# Designing a minibinder against Aim18

The target is Altered inheritance of mitochondria protein 18 (Aim18), a mitochondrial protein of the yeast Lachancea thermotolerans.

Target sequence: KRNLLTHGLKKKHIPPYKTILALGAGAFISGLFMLQKDSITNDAGPIENSESSVEVDKSVSPFTVVLSPPETLLTTKYTLLGFGPRSVTFLGFKVYALGIYVANEDLPLIPKILNPTYLCKAFLDTDSAKSHSENVGAALKDATKSRVLVGSLIDGGVRFMAKITPIRNTDFNHLKDGLVKSILNHPECQKNQEAVSRGLQELKNAFTRKGSVPKNDDLIIELQANGSLQLSYRSRKQNECMMLGRVDEPLIGKFLFSQYLGGDKPLSPPTRETFAQKVKTLV

The starting binder, 64 residues long: MTKEEKEIFELADEITTALSLLKFQKDIGVKYSKEDKKFMKKMKKFVKEHPEYFTKDFDWLDEV

Co-folded model of the target and the binder:
Amino acid sequence: KRNLLTHGLKKKHIPPYKTILALGAGAFISGLFMLQKDSITNDAGPIENSESSVEVDKSVSPFTVVLSPPETLLTTKYTLLGFGPRSVTFLGFKVYALGIYVANEDLPLIPKILNPTYLCKAFLDTDSAKSHSENVGAALKDATKSRVLVGSLIDGGVRFMAKITPIRNTDFNHLKDGLVKSILNHPECQKNQEAVSRGLQELKNAFTRKGSVPKNDDLIIELQANGSLQLSYRSRKQNECMMLGRVDEPLIGKFLFSQYLGGDKPLSPPTRETFAQKVKTLV
Amino acid sequence: MTKEEKEIFELADEITTALSLLKFQKDIGVKYSKEDKKFMKKMKKFVKEHPEYFTKDFDWLDEV
């Protein structure tokens, strides 16, 4: 019947084609484009090696550039590559501060995977007049190529970690729903319905914990080399970390990080921008 | 579905997400900032003008 991704949508939610084109959609889309254009700028720039922390949003604690055990329940040491707020709507409604980290041991894999031969083989329109670094940076900002590059890094065993710090008081259900929706919006979910359904159940099981999540607490999502996710939570007031759960289905982590860093509407455009700029310095 | 139709549905989903978080803040007694009140007025207008994009009601917005 309907696949999992479209289940629950009502037919009457799609306005008539002529009405959208003639009167409302054009003006509305133009307004949306202008607001998105204004909100994309990330003034922080690439991370310098000497910085110990970066401010992602003034309402939460700065993000530590290097995170490691035993400060967190991470399996190894991680370095921040991209950061920025996650906002929704054309008015920039901020929901959380995001940091995308890569395991320190895996940083040398990035130039090995994203090498010039790979880039030319993956993309026929690679510009031979530009440097390799410039071509990689451009591809990381391209809607389609960004998904390919991020997927290649993950398939190559690069461990990513997402630190999600709510800017607003929320709860575990809102965090869960946001992650599930983000993964379900990945274009390859429909081709992988059974695996995605199983993996999303594993993800939802990590969020059976009830209760409030205060602003400035941390949700930590660590992607292992085998594609599994380990999810943990840091309570700021209790100064405690706790393990939430694990997701063994590798498509879940792959799709989640692809949605953060790739596609035509990455979940956090400023994070993709700073990530792309940092990766340019590594390739 | 056209690119324009997809973008409108995506915006509606984002509006629903934002309003759900604001509803949560209301339920736990957190006061709204000026910016949140301005945002809610704009979203209330959009939802009322375009109810066909939404599966949830936002009647609680009338209370703020």
């Amino acid at each position: 019947k309907r696949n999992l991704l479209t289940h629950g949508l009502k037919k009457k939610h799609i306005p008539p084609y002529k009405t959208i084109l003639a009167l409302g959609a054009g003006a509305f889309i133009s307004g949306l484009f202008m607001l998105q254009k204004d909100s994309i700028t990330n003034d922080a720039g690439p991370i310098e090696n000497s910085e110990s922390s970066v401010e992602v949003d003034k309402s939460v604690s700065p993000f530590t550039v290097v995170l490691s055990p035993p400060e967190t329940l991470l399996t190894t040491k991680y370095t921040l590559l991209g950061f920025g707020p996650r906002s929704v709507t054309f008015l920039g409604f901020k929901v959380y501060a995001l940091g995308i980290y890569v395991a320190n041991e895996d940083l040398p894999l990035i130039p090995k995977i994203l090498n010039p031969t790979y880039l030319c083989k993956a993309f026929l329109d690679t510009d031979s007049a530009k440097s390799h670094s410039e071509n990689v940076g451009a591809a990381l900002k391209d809607a389609t190529k960004s998904r390919v590059l991020v997927g290649s890094l993950i398939d190559g065993g690069v461990r990513f970690m997402a630190k999600i710090t709510p800017i607003r008081n929320t709860d575990f259900n809102h965090l869960k729903d946001g992650l599930v929706k983000s993964i379900l919006n990945h274009p390859e979910c429909q081709k992988n319905q059974e695996a995605v359904s199983r993996g999303l159940q594993e993800l939802k099981n990590a969020f059976t914990r009830k209760g409030s999540v205060p602003k400035n607490d941390d949700l930590i999502i660590e992607l292992q080399a085998n594609g599994s996710l380990q999810l943990s939570y840091r309570s700021r007031k209790q100064n405690e970390c706790m393990m939430l759960g694990r997701v063994d289905e590798p498509l879940i982590g792959k799709f989640l990080f692809s949605q953060y860093l790739g596609g035509d509407k990455p979940l956090s455009p400023p994070t993709r921008e700073t990530f792309a700029q940092k990766v340019k310095t590594l390739v | 579905m056209t690119k324009e139709e997809k973008e409108i549905f995506e915006l509606a989903d984002e509006i629903t997400t934002a309003l759900s978080l604001l509803k949560f803040q209301k339920d736990i007694g957190v006061k709204y900032s000026k910016e949140d009140k301005k945002f809610m007025k704009k979203m209330k207008k959009f939802v009322k003008e375009h109810p066909e994009y939404f599966t949830k009601d936002f009647d609680w917005l009338d209370e703020v």

The site includes a largely hydrophobic target segment from Val88 to Val95, along with polar residues such as Arg168, His174, Lys181 and Lys265. The binder meets it mainly with two helices. All structures and binding effects described here are computed predictions, not laboratory measurements.

Each trial mutates the best binder so far, called the reference, and is judged against it. Mutations carry forward only when the variant becomes the reference.

## 1. p.Leu11Met

The mutation p.Leu11Met is predicted to be beneficial and enters the reference. In helix 1, methionine rests against target Thr89 and Phe90 just as leucine does, although the binder shifts. Its flexible, unbranched chain may fit more easily, but the contacts alone do not explain the gain.

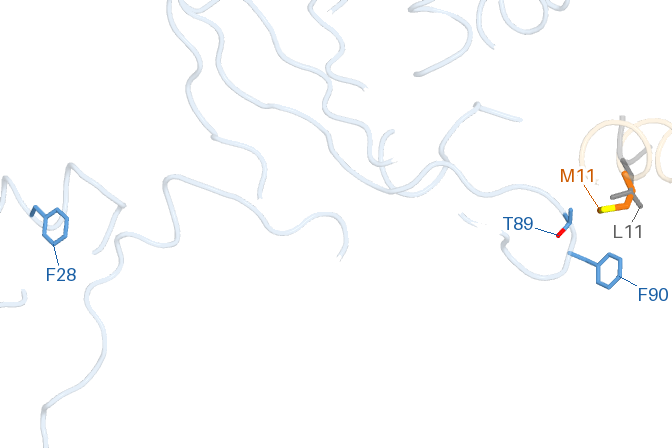
Binder p.Leu11Met is shown with the old side chain in gray, the new in orange, and target Phe28, Thr89 and Phe90 in blue. In every panel, a dashed line is a polar contact in that particular model; the text follows the consensus of the predictions, so the two can differ.

## 2. p.Lys42Glu/p.Met43Tyr

The helix 2 pair p.Lys42Glu/p.Met43Tyr is predicted to boost binding, and both mutations are kept. Binder Lys42 touches target Leu91, whereas Glu42 also reaches Phe90. Binder Tyr43 retains methionine's contacts with target Phe90 and Leu91, adds Thr89 and Phe93, and hydrogen-bonds to Thr89. A ring bearing a hydroxyl plausibly suits this mix of greasy and polar groups, though neither mutation can be credited alone.

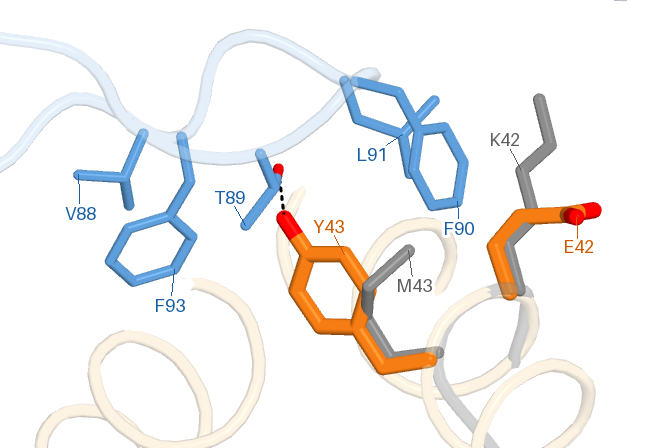
Binder p.Lys42Glu/p.Met43Tyr appears beside target Thr89, Phe90, Leu91 and Phe93, with the old binder superposed on the new pose.

## 3. p.Ala18Thr/p.Glu42Leu

Combining p.Ala18Thr/p.Glu42Leu gives a large predicted loss. In helix 1, binder Thr18 keeps alanine's contact with target Phe93, but position 42 leaves target Phe90 and Leu91 for Phe28. The binder moves, gaining contacts elsewhere while its Met11 and Ile15 lose target Thr89 and its Tyr43 loses Phe90. A looser grip on this target loop probably explains the cost.

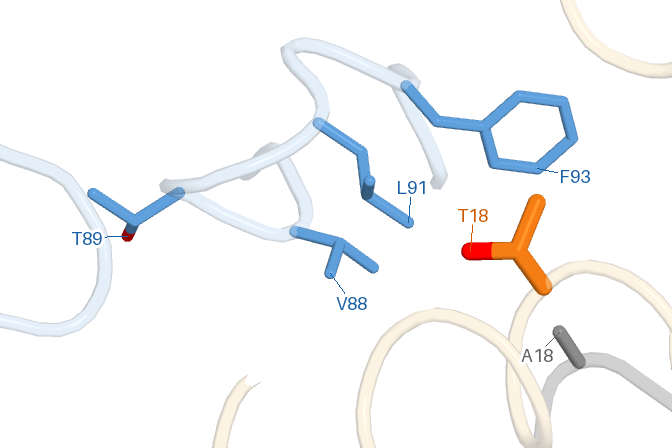
Binder p.Ala18Thr is drawn with target Val88, Thr89, Leu91 and Phe93.

## 4. p.Glu42Ser

On its own, p.Glu42Ser is predicted to be harmful. Glutamate lies against target Phe90 and Leu91, whereas serine only grazes Leu91. The pose changes, and binder Tyr43 also loses Phe90. Serine may be too short to supply the packing that glutamate's methylene groups offer.

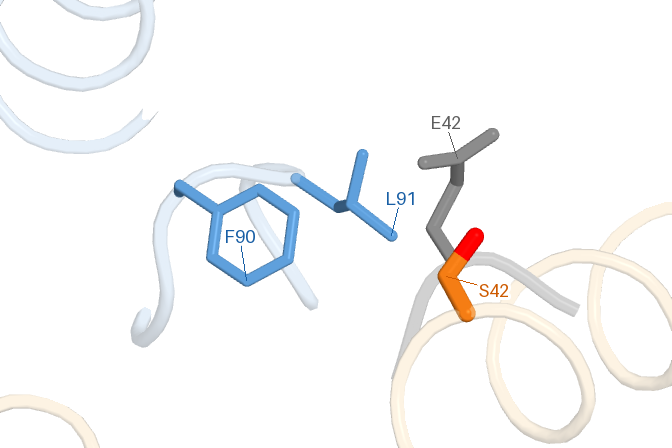
Binder p.Glu42Ser is seen with target Phe90 and Leu91.

## 5. p.Glu42Asn

The mutation p.Glu42Asn is predicted to be strongly deleterious. Asparagine gives up target Phe90 and Leu91 and finds no stable partner. In the altered pose, binder Ile15 loses target Thr89, binder Phe39 loses Leu91, and binder Tyr43 loses its hydrogen bond. Again, a shorter polar side chain seems to unsettle its neighbours.

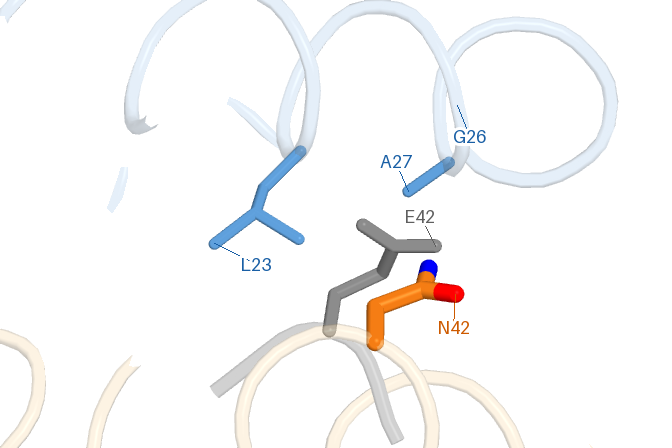
Binder p.Glu42Asn appears with target Leu23, Gly26 and Ala27, the old binder overlaid on the new pose.

## 6. p.Met11Glu/p.Ala18Trp

Together, p.Met11Glu/p.Ala18Trp are predicted to diminish binding sharply. In the reference, binder Met11 lies against target Tyr17, Thr89 and Phe90, and binder Ala18 against Phe93. The variant cannot be placed reliably, so its contacts are unknown. A charge in a hydrophobic spot or a bulky ring replacing a methyl could each be responsible.

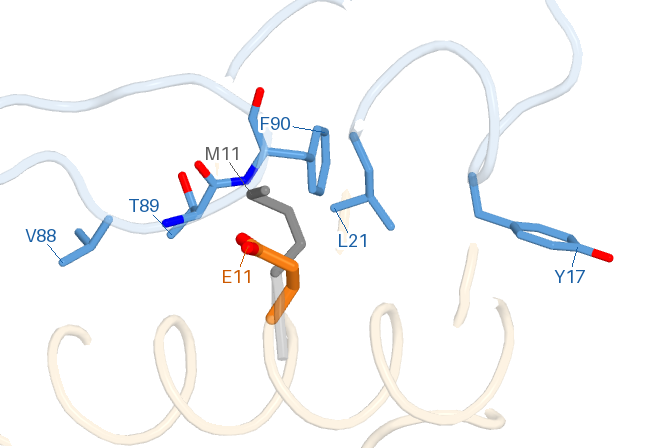
Binder p.Met11Glu is shown among target Tyr17, Leu21, Val88, Thr89 and Phe90.

## 7. p.Met11Tyr/p.Glu42Leu

The pair p.Met11Tyr/p.Glu42Leu is predicted to be deleterious. Binder Tyr11 keeps target Thr89 and Phe90 while exchanging target Tyr17 for Leu21. As in trial 3, binder Leu42 moves to target Phe28, and binder Ile15 and Tyr43 lose Thr89 and Phe90, respectively. The recurrence casts suspicion on leucine, although neither trial isolates it.

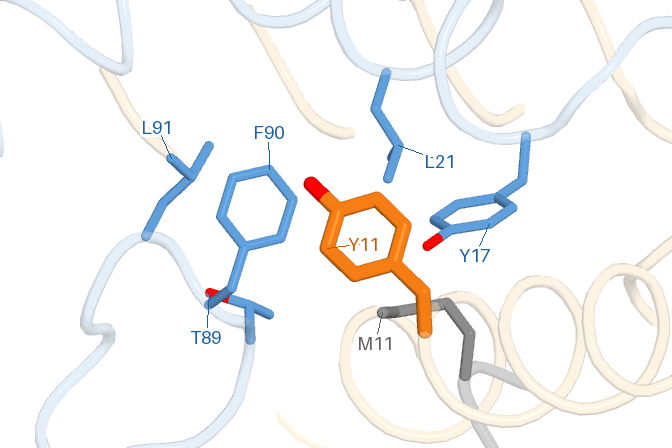
Binder p.Met11Tyr is drawn with target Tyr17, Leu21, Thr89, Phe90 and Leu91.

## 8. p.Ala18Gln/p.Glu42Gln

With p.Ala18Gln/p.Glu42Gln comes a large predicted loss. No trustworthy pose emerges to compare with the reference, where these positions touch target Phe93, Phe90 and Leu91. One mutation adds polar bulk and the other removes a charge while preserving length; their effects cannot be separated.

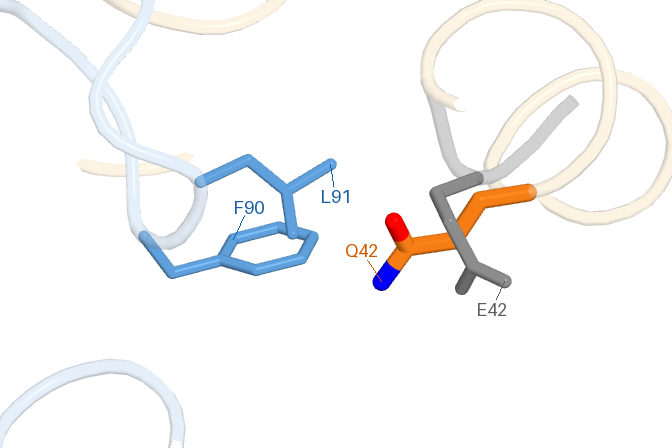
Binder p.Glu42Gln appears beside target Phe90 and Leu91, with the variant placed on the reference pose.

## 9. p.Tyr43Ala/p.Glu49Arg

The combination p.Tyr43Ala/p.Glu49Arg is predicted to be very harmful. Alanine loses tyrosine's hydrogen bond to target Thr89 and all its packing along that loop. As the binder shifts, its Met11 loses Thr89 and its Glu42 loses Phe90. Binder position 49, also in helix 2, has no lasting target contact before or after, so the missing tyrosine is the likelier cause.

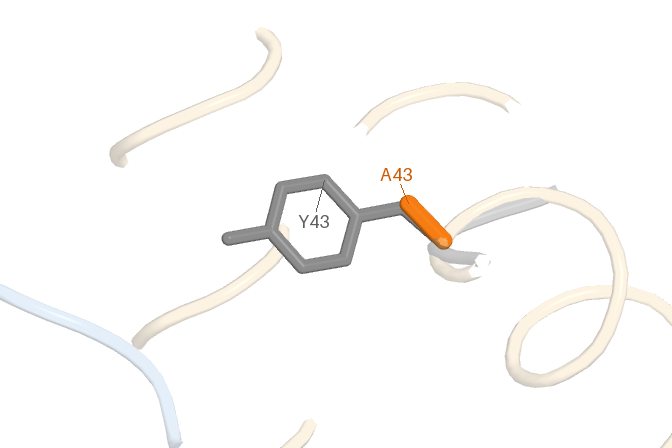
Binder p.Tyr43Ala is shown with the old binder overlaid on the new pose and no target residue near enough to draw.

## 10. p.Thr17Ile/p.Phe39Tyr

The pair p.Thr17Ile/p.Phe39Tyr is predicted to be helpful and joins the reference. In helix 1, position 17 trades a glancing contact with target Lys181 for equally faint ones with Arg86 and Val95. In helix 2, Tyr39 covers target Leu91 and Phe93 as phenylalanine does. These small differences do not reveal which mutation helps, or why.

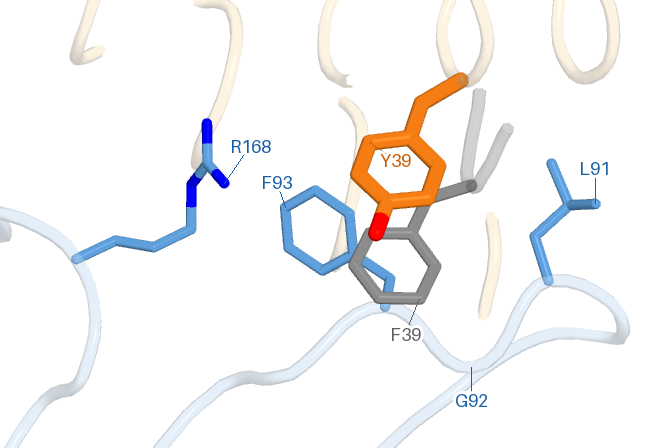
Binder p.Phe39Tyr is seen with target Leu91, Gly92, Phe93 and Arg168.

## 11. p.Phe9Met/p.Asp13Ser

The helix 1 mutations p.Phe9Met/p.Asp13Ser are predicted to be neutral, and the reference stands. Binder position 9 has no steady partner in either form. Binder Ser13 gives up aspartate's salt bridge to target Lys181, and the pose moves. That bridge therefore appears dispensable, at least in this pairing.

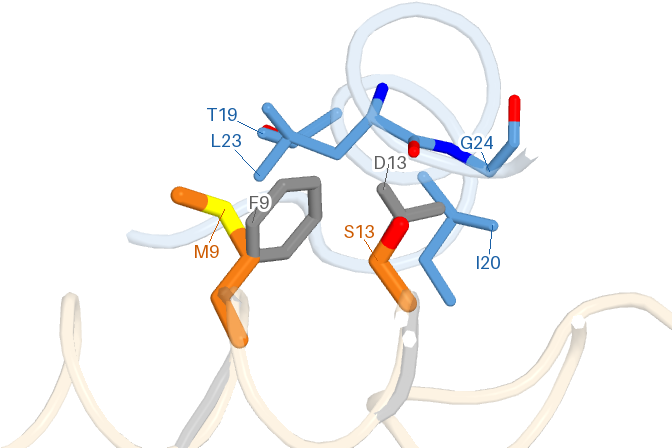
Binder p.Phe9Met/p.Asp13Ser appears with target Thr19, Ile20, Leu23 and Gly24, the old binder superposed on the new pose.

## 12. p.Ala18Val

Alone, p.Ala18Val is predicted to diminish binding. Valine still touches target Phe93, but the binder shifts, and its Leu21 leaves target Val95 and His174 for Thr170. This suggests little spare room at position 18, consistent with the losses in the pairs containing threonine, tryptophan or glutamine there.

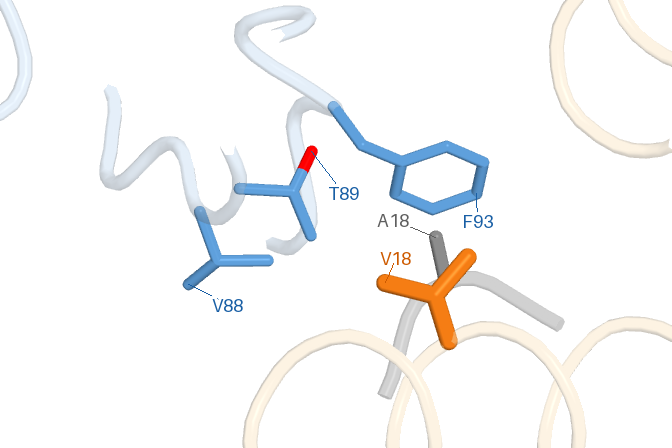
Binder p.Ala18Val is drawn beside target Val88, Thr89 and Phe93.

## 13. p.Asp36Ala

The mutation p.Asp36Ala brings a large predicted loss. In helix 2, binder Asp36 forms a salt bridge with target Arg168. Alanine cannot do so, and the binder's placement becomes uncertain. This charge pair probably helps anchor the helix.

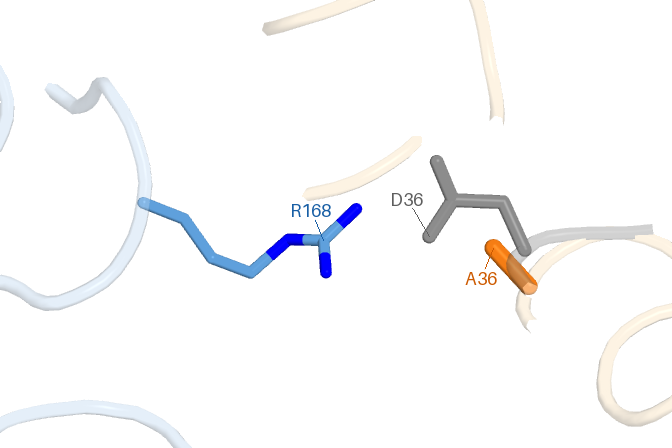
Binder p.Asp36Ala is shown with target Arg168, the variant overlaid on the reference pose.

## 14. p.Glu14Asn

In helix 1, p.Glu14Asn is predicted to be strongly deleterious. Asparagine still touches target Val88 and Thr89 but lacks glutamate's hydrogen bond to the Thr89 backbone, and the binder moves. Being one methylene shorter, it may be unable to reach; the mutation also removes a charge.

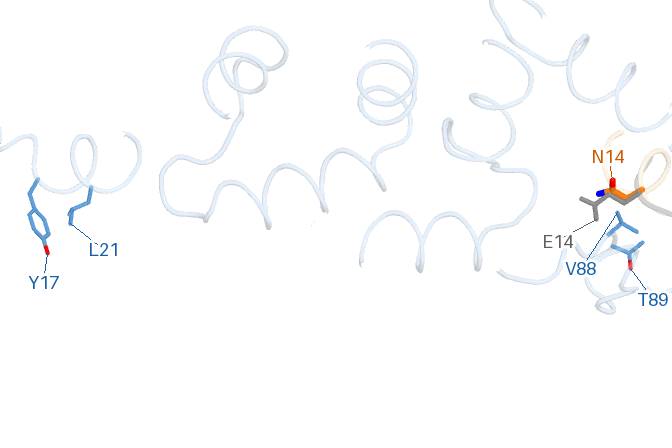
Binder p.Glu14Asn is seen among target Tyr17, Leu21, Val88 and Thr89.

## 15. p.Lys6Phe/p.Glu14Gln

The pair p.Lys6Phe/p.Glu14Gln is predicted to be harmless but offers no gain, so it is not kept. In helix 1, Lys6 rests on target Pro15, whereas Phe6 only brushes Lys265. Despite a shifted pose, binder Gln14 preserves both the packing and the backbone hydrogen bond to target Thr89. Set beside trial 14, this suggests that reach matters more than charge here.

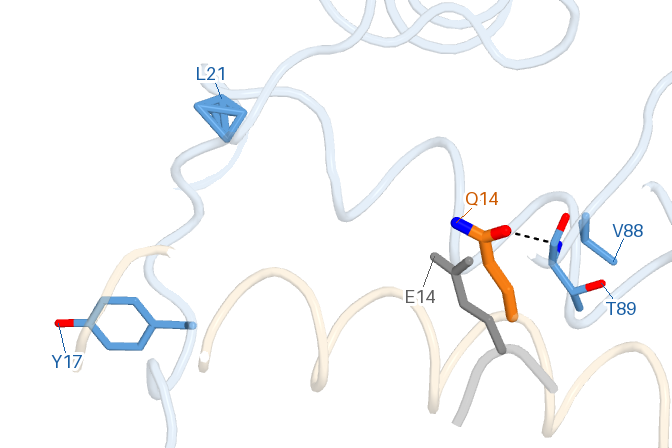
Binder p.Glu14Gln is drawn with target Tyr17, Leu21, Val88 and Thr89.

## 16. p.Leu22Glu/p.Asp36Tyr

Together, p.Leu22Glu/p.Asp36Tyr are predicted to diminish binding greatly. The variant has no dependable pose. One mutation puts a charge where helix 1's Leu22 meets target Phe93, and the other removes the acidic partner of target Arg168. Trial 13 suggests the latter could suffice, leaving the cost at position 22 unknown.

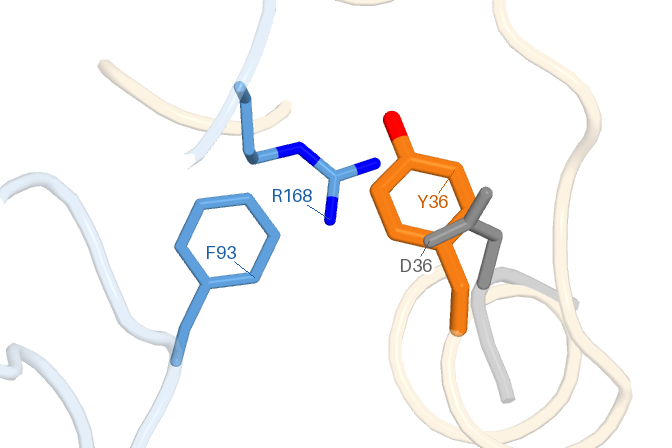
Binder p.Asp36Tyr appears with target Phe93 and Arg168, the variant superposed on the reference pose.

## The resulting design

The best design carries p.Leu11Met/p.Thr17Ile/p.Phe39Tyr/p.Lys42Glu/p.Met43Tyr, from trials 1, 2 and 10. It shows a large predicted gain over the start, and its interface is modelled with confidence.

Final sequence: MTKEEKEIFEMADEITIALSLLKFQKDIGVKYSKEDKKYMKEYKKFVKEHPEYFTKDFDWLDEV

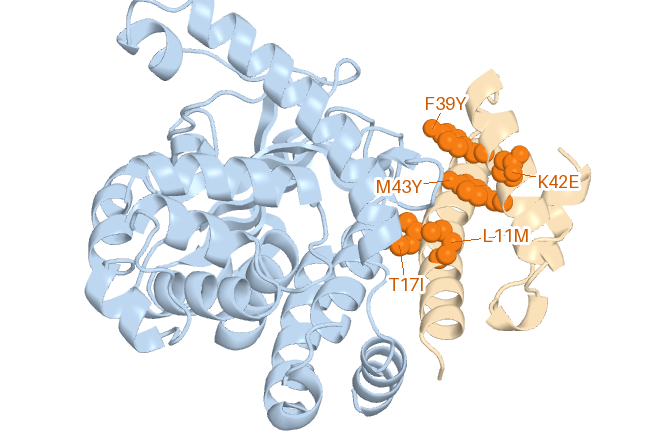
The whole complex shows the target in pale blue and the binder in pale orange, with side chains that differ from the start as orange spheres.

## What this target wants

The predictions favor close packing around the target loop from Thr89 to Phe93. On the binder, that means flexible, hydrophobic methionine at 11, small alanine at 18, an aromatic ring at 39, glutamate at 42, and a tyrosine at 43 that both packs and hydrogen-bonds. Binder Ile17 and Tyr39 are supported only as a pair.

Two polar anchors also appear important: binder Asp36 opposite target Arg168, and glutamate or probably glutamine at binder position 14, long enough to reach the target Thr89 backbone. The bridge to target Lys181 seems optional. Binder Glu10, Ser20, Leu21, Phe24 and Gln25 also line the interface, but their importance is untested.

The predictions argue against enlarging binder position 18, shortening 14 or 42, or removing the acid at 36. Less certainly, since these mutations come in pairs, they also discourage leucine at 42, loss of the ring at 43, and negative charge at 11 or 22.